# Recognition of an HMA domain by a nanobody

An exposed β-sheet poses an awkward chemical problem: its nonpolar side chains lie among charged and polar groups, and a partner must cover the former without depriving the latter of hydrogen bonds. Here such a surface belonged to an HMA domain-containing protein from flowering plants (Mesangiospermae), and the partner was a nanobody.

Target sequence, possibly one domain of the protein: MSGRLCCMVLRLNIDCYGCFRKLRRTLLNMKEIETHLIEKQQCKVSVCGRLRPSDVAIKIRKKMNRRVEILEINEVEDEQTEQNQITSQ

Starting nanobody: DVQLVESGGGLVQPGGSLRLSCAASGFLESILTLSWFRQAPGKEREFIGAILIIINKAYYADSEKGRFTISRDNSKNTLYLQMNSLRPEDTAVYYCAASSSFGYRDPSKVNYWGQGTLVTVSS

This is the structural model for those sequences.
């Protein structure tokens, strides 16, 4: 349950500025989404977090009132050990 | 239109260390993962590890427990692979890879490959 990070890529129509703004606000209000990337030109959004992909897709479909297609789902569990600290140069 | 240039390969003795670099340039806006793979002669390309950029976390193949470390310099768009306690079976061409997919373990999901840098571990 905890520690199970999931990343997914969604496609939906966001080719107007109002739709883009509404999507961004929708994602920021979903606490299970820890980080996101919106690619407006490609009509794609990538999200990562401790989330259930189908639940996320349903919430976005309801809020955005449009079809949402799940393009990818990847679970990135705690299969990995400690990563090194990343430093800026 | 993403370019990846690996450097730092060479000849090293068993037990030695080597740090590989991968400079990424071009249109990086849609890249979700940066990763390292290697390919020994006569073998399939093998996943080593990856960084998922938007969460800034590294993930490694199960077989690479504790000897290899991946890091990234965000200001320079450079990916690093620190390799310690090298063995002759680590001899391979090491490839940097970039993907617009979270399927970072699968080489068929890679969109861009570097040309590779040869690492030879020999006594």
């Amino acid at each position: 349950m905890s520690g199970r990070l999931c990343c997914m890529v969604l496609r939906l129509n966001i080719d107007c500025y109002g739709c883009f703004r509404k999507l961004r606000r929708t994602l920021l209000n979903m606490k299970e989404i820890e980080t996101h990337l919106i690619e407006k030109q490609q009509c794609k959004v990538s999200v990562c977090g401790r989330l259930r992909p189908s639940d996320v897709a349903i919430k976005i479909r309801k809020k955005m009132n449009r079809r949402v297609e799940i393009l990818e789902i990847n679970e990135v569990e705690d299969e990995q050990t400690e990563q090194n600290q990343i430093t800026s140069q | 239109d993403v370019q990846l240039v690996e450097s730092g390969g060479g000849l090293v003795q068993p037990g030695g260390s080597l740090r590989l670099s991968c400079a990424a340039s071009g249109f990086l806006e849609s890249i979700l993962t940066l990763s390292w793979f290697r390919q020994a002669p006569g073998k399939e390309r093998e996943f080593i590890g990856a960084i998922l950029i938007i969460i800034n976390k590294a993930y490694y193949a199960d077989s690479e427990k504790g000897r290899f470390t991946i890091s990234r310099d965000n200001s320079k768009n450079t990916l690093y692979l620190q390799m310690n306690s090298l063995r002759p079976e680590d001899t391979a061409v090491y490839y940097c890879a970039a993907s617009s997919s979270f399927g970072y373990r699968d080489p068929s999901k890679v969109n861009y490959w570097g040309q590779g840098t040869l690492v030879t571990v020999s006594s």

All structures and outcomes were computed, and none was tested by experiment. Residues are numbered sequentially along each chain, not by an antibody convention. Each variant was made from, and compared with, the best nanobody so far, called the incumbent.

## 1. Phe102 to Tyr

Mutating Phe102 to Tyr in CDR3 brought a large predicted loss. The phenylalanine had rested against the target's Cys7, Met8, Val9, Ser46, Cys48 and Asn74, its backbone hydrogen-bonded to target Glu72. The variant could not be placed reliably, but this largely nonpolar patch may have offered the added hydroxyl neither room nor a partner.

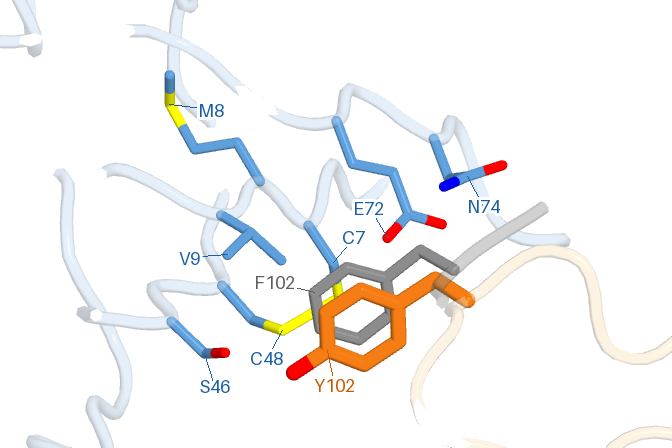
Phe102 to Tyr, with the old side chain gray, the new one orange, and target residues including Cys7, Val9 and Cys48 blue. Dashes in these pictures mark polar contacts in a single prediction; only those that persist from model to model count as bonds in the text.

## 2. Asn56 to Asp

In CDR2, Asn56 to Asp was predicted to be harmless, but offered no advantage and was not kept. Asparagine had only grazed target Ile86, and aspartate made no lasting contact, so the new charge apparently lay outside the working interface.

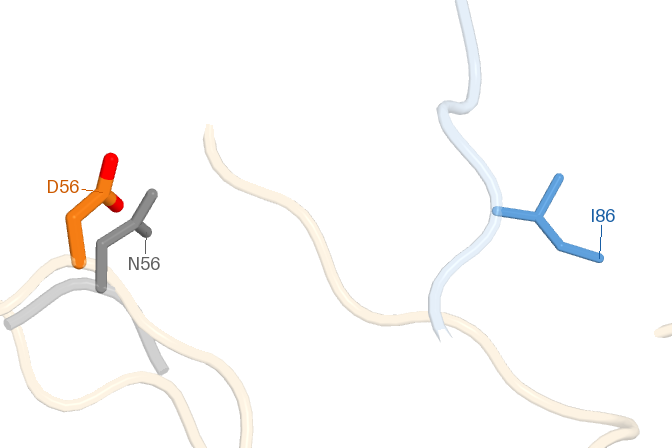
Asn56 to Asp, shown with target Ile86.

## 3. Ile51 to Leu

Ile51 to Leu, also in CDR2, left the modelled interaction about as strong as before. Leucine settled against target Ile86, which isoleucine had merely brushed. That closer contact seemed to count for little, and the incumbent stayed.

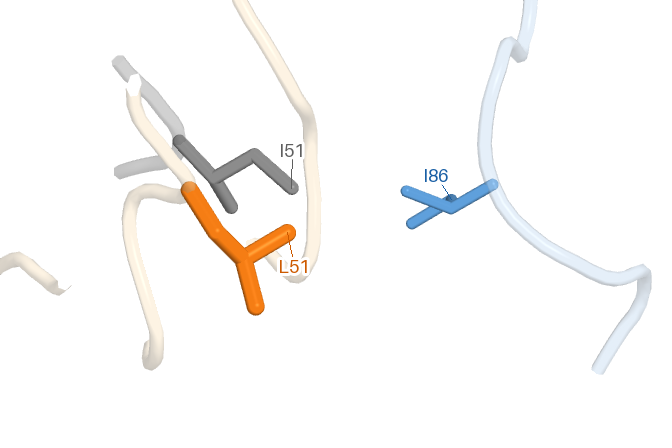
Ile51 to Leu, shown with target Ile86.

## 4. Leu32 to Tyr and Arg105 to Thr

A variant combining Leu32 to Tyr in CDR1 with Arg105 to Thr in CDR3 was far inferior by the score. Leu32 had lightly touched target Val9, Leu37 and Ser46, whereas Arg105 had no consistent partner on the target. Crowding by tyrosine was plausible, but no dependable complex emerged, and neither mutation could be blamed alone.

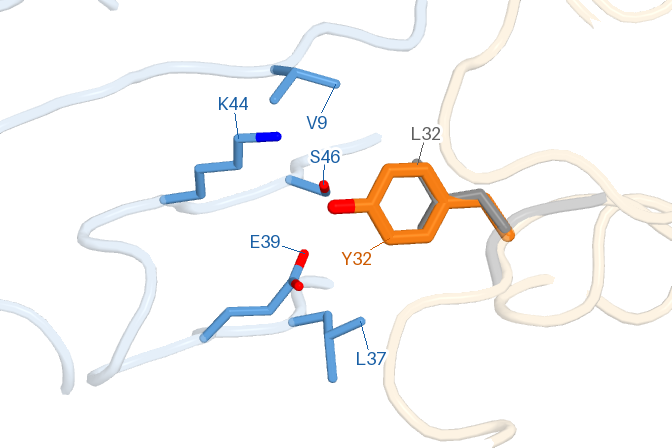
Leu32 to Tyr, overlaid on the earlier pose near target Val9, Leu37 and Ser46.

## 5. Ser101 to Asp

With Ser101 to Asp in CDR3, the modelled interaction became much weaker. Serine had formed a hydrogen bond with target Glu72. Although the variant's position was uncertain, the likely cause was that a hydroxyl donor had given way to a carboxylate, which would repel the glutamate.

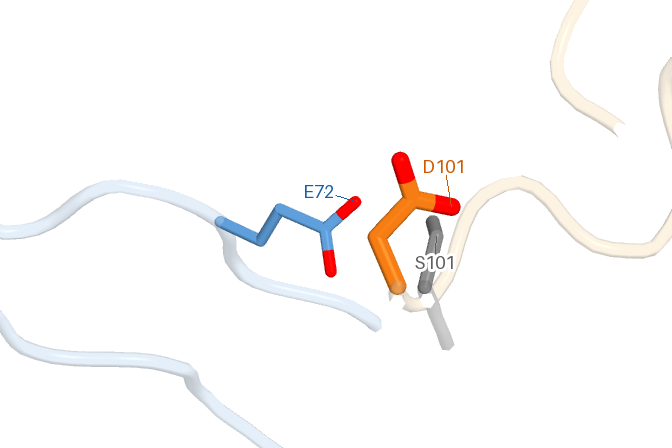
Ser101 to Asp, overlaid on the earlier pose beside target Glu72.

## 6. Ile54 to Tyr

The CDR2 mutation Ile54 to Tyr was predicted to be very harmful. Isoleucine had lain against target Thr35, Leu37 and Cys48, with a backbone hydrogen bond to that threonine. The variant found no convincing fit, perhaps because a long, rigid phenol could not sit so close to the sheet.

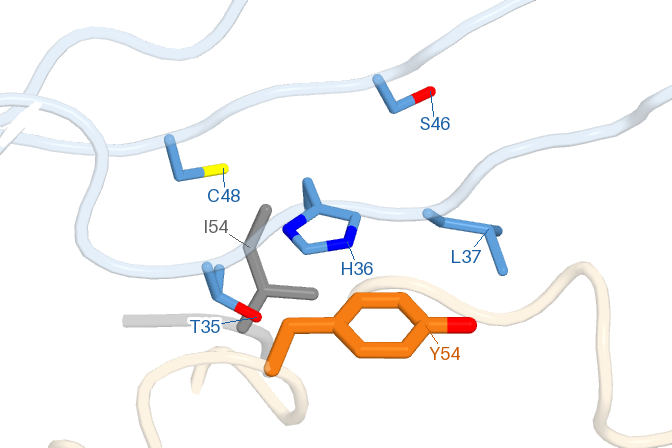
Ile54 to Tyr, shown with target Thr35, Leu37 and Cys48.

## 7. Tyr104 to Met and Arg105 to Lys

Together, Tyr104 to Met and Arg105 to Lys in CDR3 produced a large predicted loss. Tyrosine had leaned on target Val76, while arginine had made no stable target contact. The variant's binding geometry was unresolved, and these sparse contacts explained neither the size of the loss nor which mutation caused it.

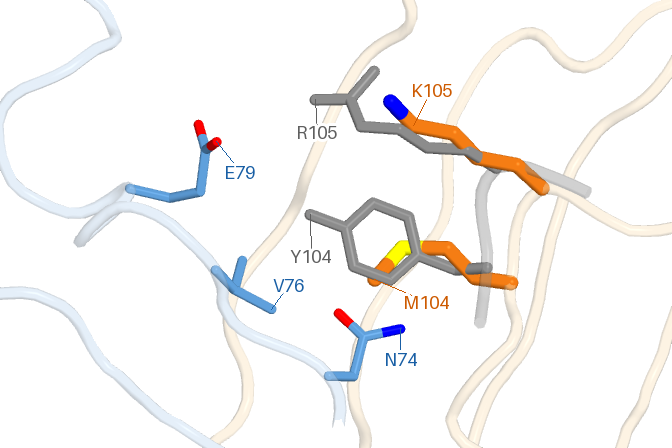
Tyr104 to Met and Arg105 to Lys, shown with target Asn74, Val76 and Glu79.

## 8. Leu32 to Gln

Leu32 to Gln greatly weakened the modelled interaction and left no trustworthy arrangement of the chains. This CDR1 leucine had only skimmed target Val9, Leu37 and Ser46, yet it may have sheltered the nonpolar patch or supported neighbouring binder loops, roles poorly suited to a polar amide.

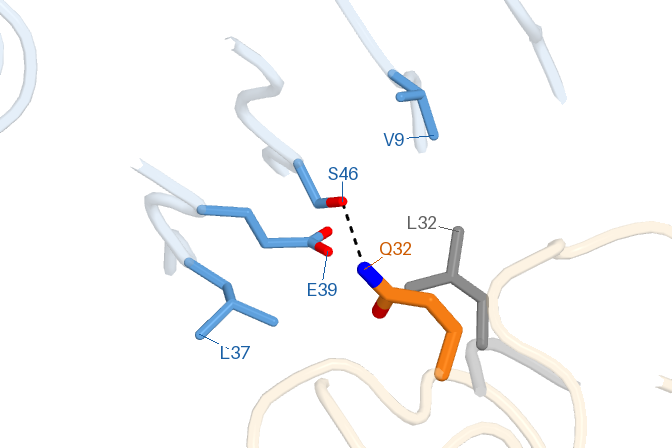
Leu32 to Gln, shown with target Val9, Leu37, Glu39 and Ser46.

## 9. Lys57 to His

The CDR2 variant Lys57 to His was inferior by the score. Lysine had sat near the like charge of target Arg50, so a mostly neutral histidine might have been expected to help. Instead the variant could not be positioned with confidence, a result the contacts did not explain.

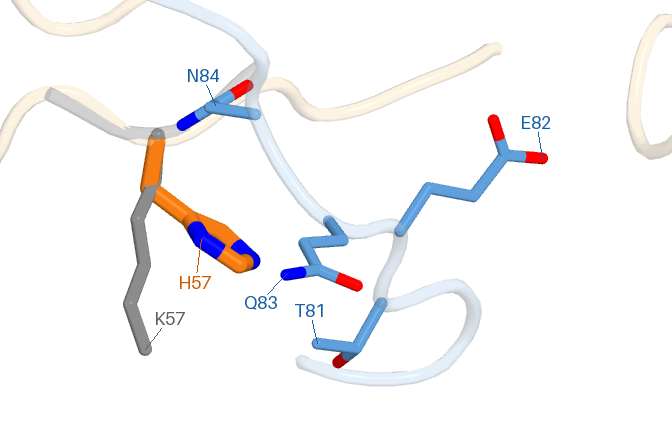
Lys57 to His, shown with target Thr81, Glu82, Gln83 and Asn84.

## 10. Phe102 to Val

Phe102 to Val was predicted to be severely harmful, so the starting design remained the incumbent. No reliable pose was obtained. Valine preserved nonpolar character, but its short, branched side chain probably could not span the target surface from Cys7 and Val9 to Cys48 as the ring had.

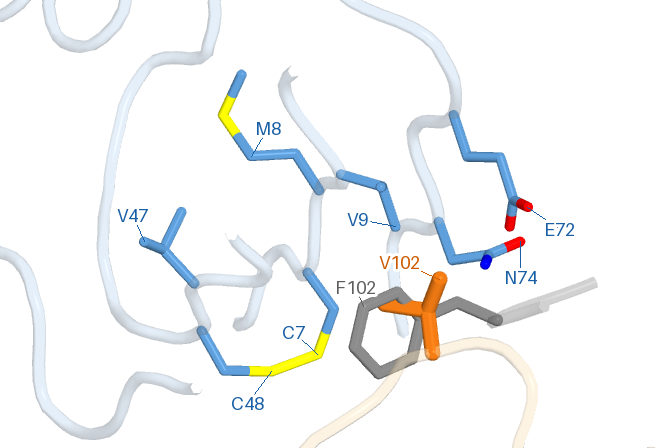
Phe102 to Val, shown with target Cys7, Met8, Val9 and Cys48.

## 11. Gly103 to Ser

Gly103 to Ser in CDR3 gave a predicted gain and was carried forward. Glycine had scarcely reached target Asn74, whereas serine made a backbone hydrogen bond to target Glu72. The nanobody shifted, and its Phe102 now also had a backbone hydrogen bond to target Asn74. Replacing flexible glycine may have steadied the loop against this strand.

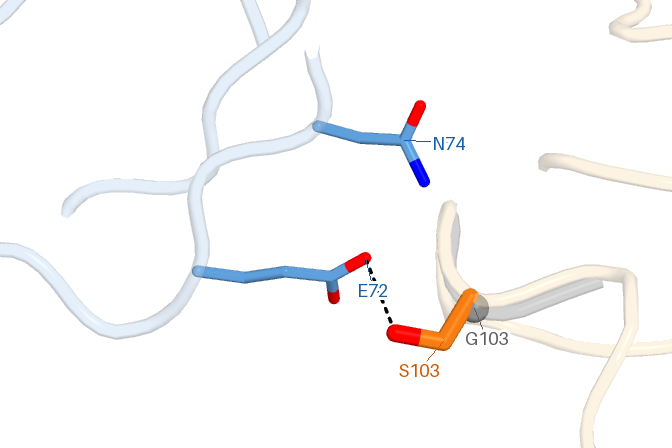
Gly103 to Ser beside target Glu72 and Asn74, with the old binder overlaid on the new pose.

## 12. Phe102 to Asn

Introducing Phe102 to Asn into the new incumbent caused a large predicted loss, with no well-defined complex. Asparagine could in principle retain the backbone hydrogen bonds to target Glu72 and Asn74. What it presumably lacked was a broad nonpolar face to cover target Cys7, Met8, Val9 and Cys48.

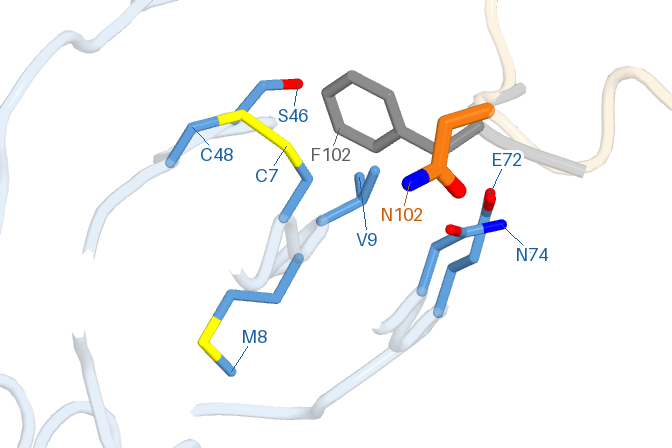
Phe102 to Asn, overlaid on the earlier pose near target Cys7, Val9, Cys48 and Glu72.

## 13. Ile54 to Ser

Ile54 to Ser made the modelled interaction far weaker and the placement uncertain. In the incumbent, isoleucine touched target Thr35 and Cys48 and kept its backbone hydrogen bond to the former. Small, polar serine probably supplied too little packing to support that bond.

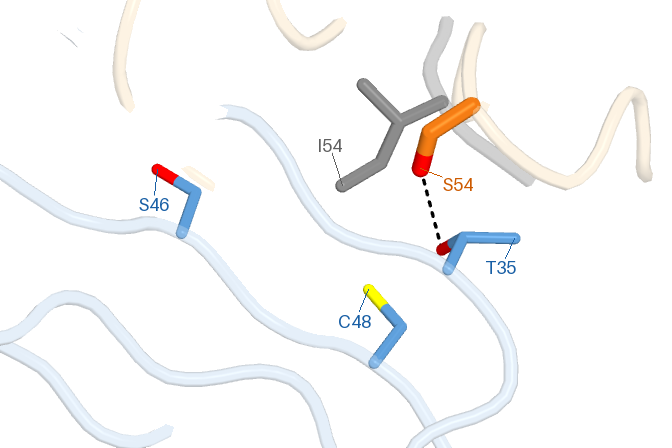
Ile54 to Ser, shown with target Thr35, Ser46 and Cys48.

## 14. Phe102 to Arg and Tyr104 to Ser

The pairing of Phe102 to Arg with Tyr104 to Ser was far inferior by the score and yielded no credible pose. Tyr104 no longer held a steady target contact in the incumbent, so suspicion fell on placing a charge over the patch that Phe102 had covered. The two effects were not separated, however.

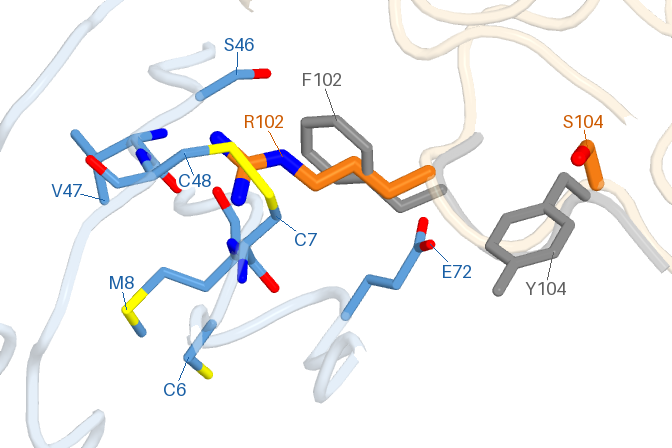
Phe102 to Arg and Tyr104 to Ser, overlaid on the earlier pose near target Cys7, Met8, Cys48 and Glu72.

## 15. Lys57 to Arg and Ser103 to Leu

Lys57 to Arg and Ser103 to Leu were jointly predicted to be helpful, and both entered the incumbent. Arginine lay against target Leu5, which lysine had only brushed, although its charge was close to target Arg50. Leucine exchanged serine's backbone hydrogen bond for packing against target Glu72 and Asn74.

The pose moved, and binder Phe102 lost its packing against target Asn74. The added surface contact may have outweighed these costs, but neither mutation could be credited alone.

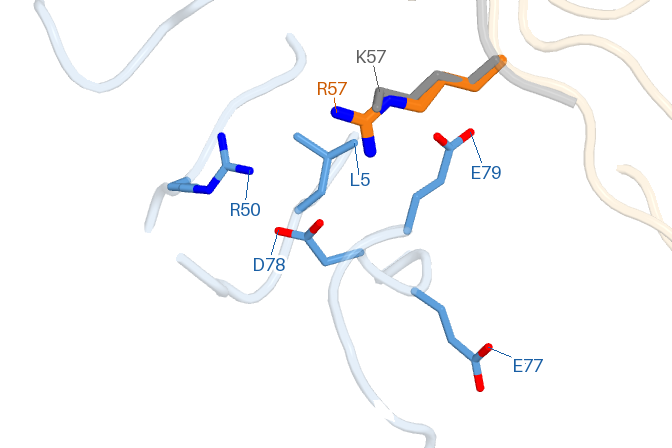
Lys57 to Arg, shown with target Leu5, Arg50 and Glu77.

## 16. Ile54 to Leu

With Ile54 to Leu, the modelled interaction grew stronger, and the variant became the incumbent. Leucine retained the backbone hydrogen bond to target Thr35 and the contacts with target Leu37 and Cys48, while also reaching the target's His36 and Ser46. Elsewhere, binder Tyr59 gained packing against target Glu77. Moving the branch point one carbon outward apparently fitted the same nonpolar volume better to the sheet.

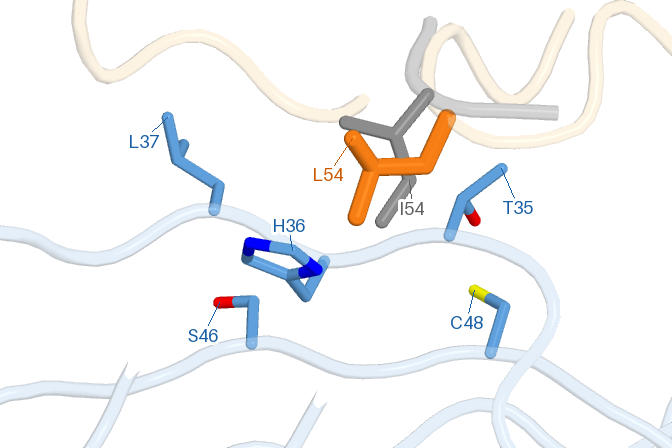
Ile54 to Leu, shown with target Thr35, His36, Leu37, Ser46 and Cys48.

## 17. Leu54 to His

Leu54 to His led to a large predicted loss and was discarded. Histidine kept only the contact with target Leu37, and the backbone hydrogen bond to target Thr35 disappeared. The nanobody shifted, and its Tyr59 lost a hydrogen bond to the backbone of target Glu77. A flat, polar ring seemed a poor substitute for leucine's aliphatic branches.

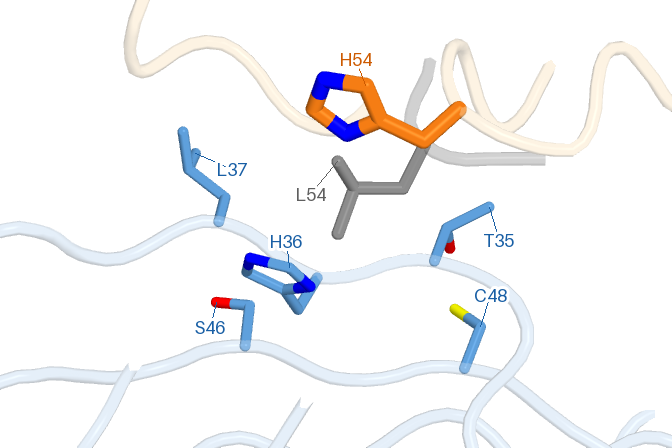
Leu54 to His, shown with target Thr35, His36, Leu37, Ser46 and Cys48.

## What the target asked of a binder

The best design carried Ile54 to Leu, Lys57 to Arg and Gly103 to Leu, the last by way of serine. It was far superior to the start by the score, and its predicted interface was moderately confident.

Final nanobody: DVQLVESGGGLVQPGGSLRLSCAASGFLESILTLSWFRQAPGKEREFIGAILILINRAYYADSEKGRFTISRDNSKNTLYLQMNSLRPEDTAVYYCAASSSFLYRDPSKVNYWGQGTLVTVSS

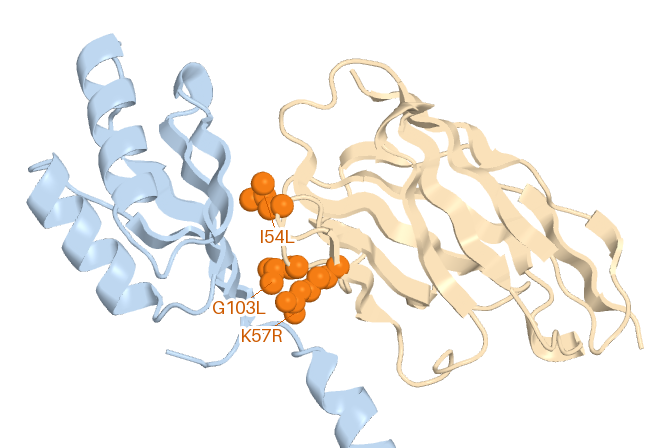
The whole complex, with the target pale blue, the binder pale orange, and side chains that differ from the start as orange spheres.

The predictions favored closely fitted nonpolar side chains around target Cys48: phenylalanine at binder position 102 and leucine at 54, with binder Leu32 and Ile55 alongside. Hydrogen bonds framed this core, running from the binder backbone at 54 to target Thr35 and at 102 to target Glu72 and Asn74, and from binder Ser101 to target Glu72. Binder Ser30 and Tyr59 added bonds to target Glu39 and Glu77, respectively, but were never varied. Binder Arg57 and Leu103 were favored as a pair, while the conservative mutations at 51 and 56 mattered little.

In the binder, the predictions argued against smaller or more polar residues at 102, even tyrosine, and against serine or polar rings at 54. They also disfavored glutamine at 32, histidine at 57, and a negative charge at 101 facing the target's glutamate.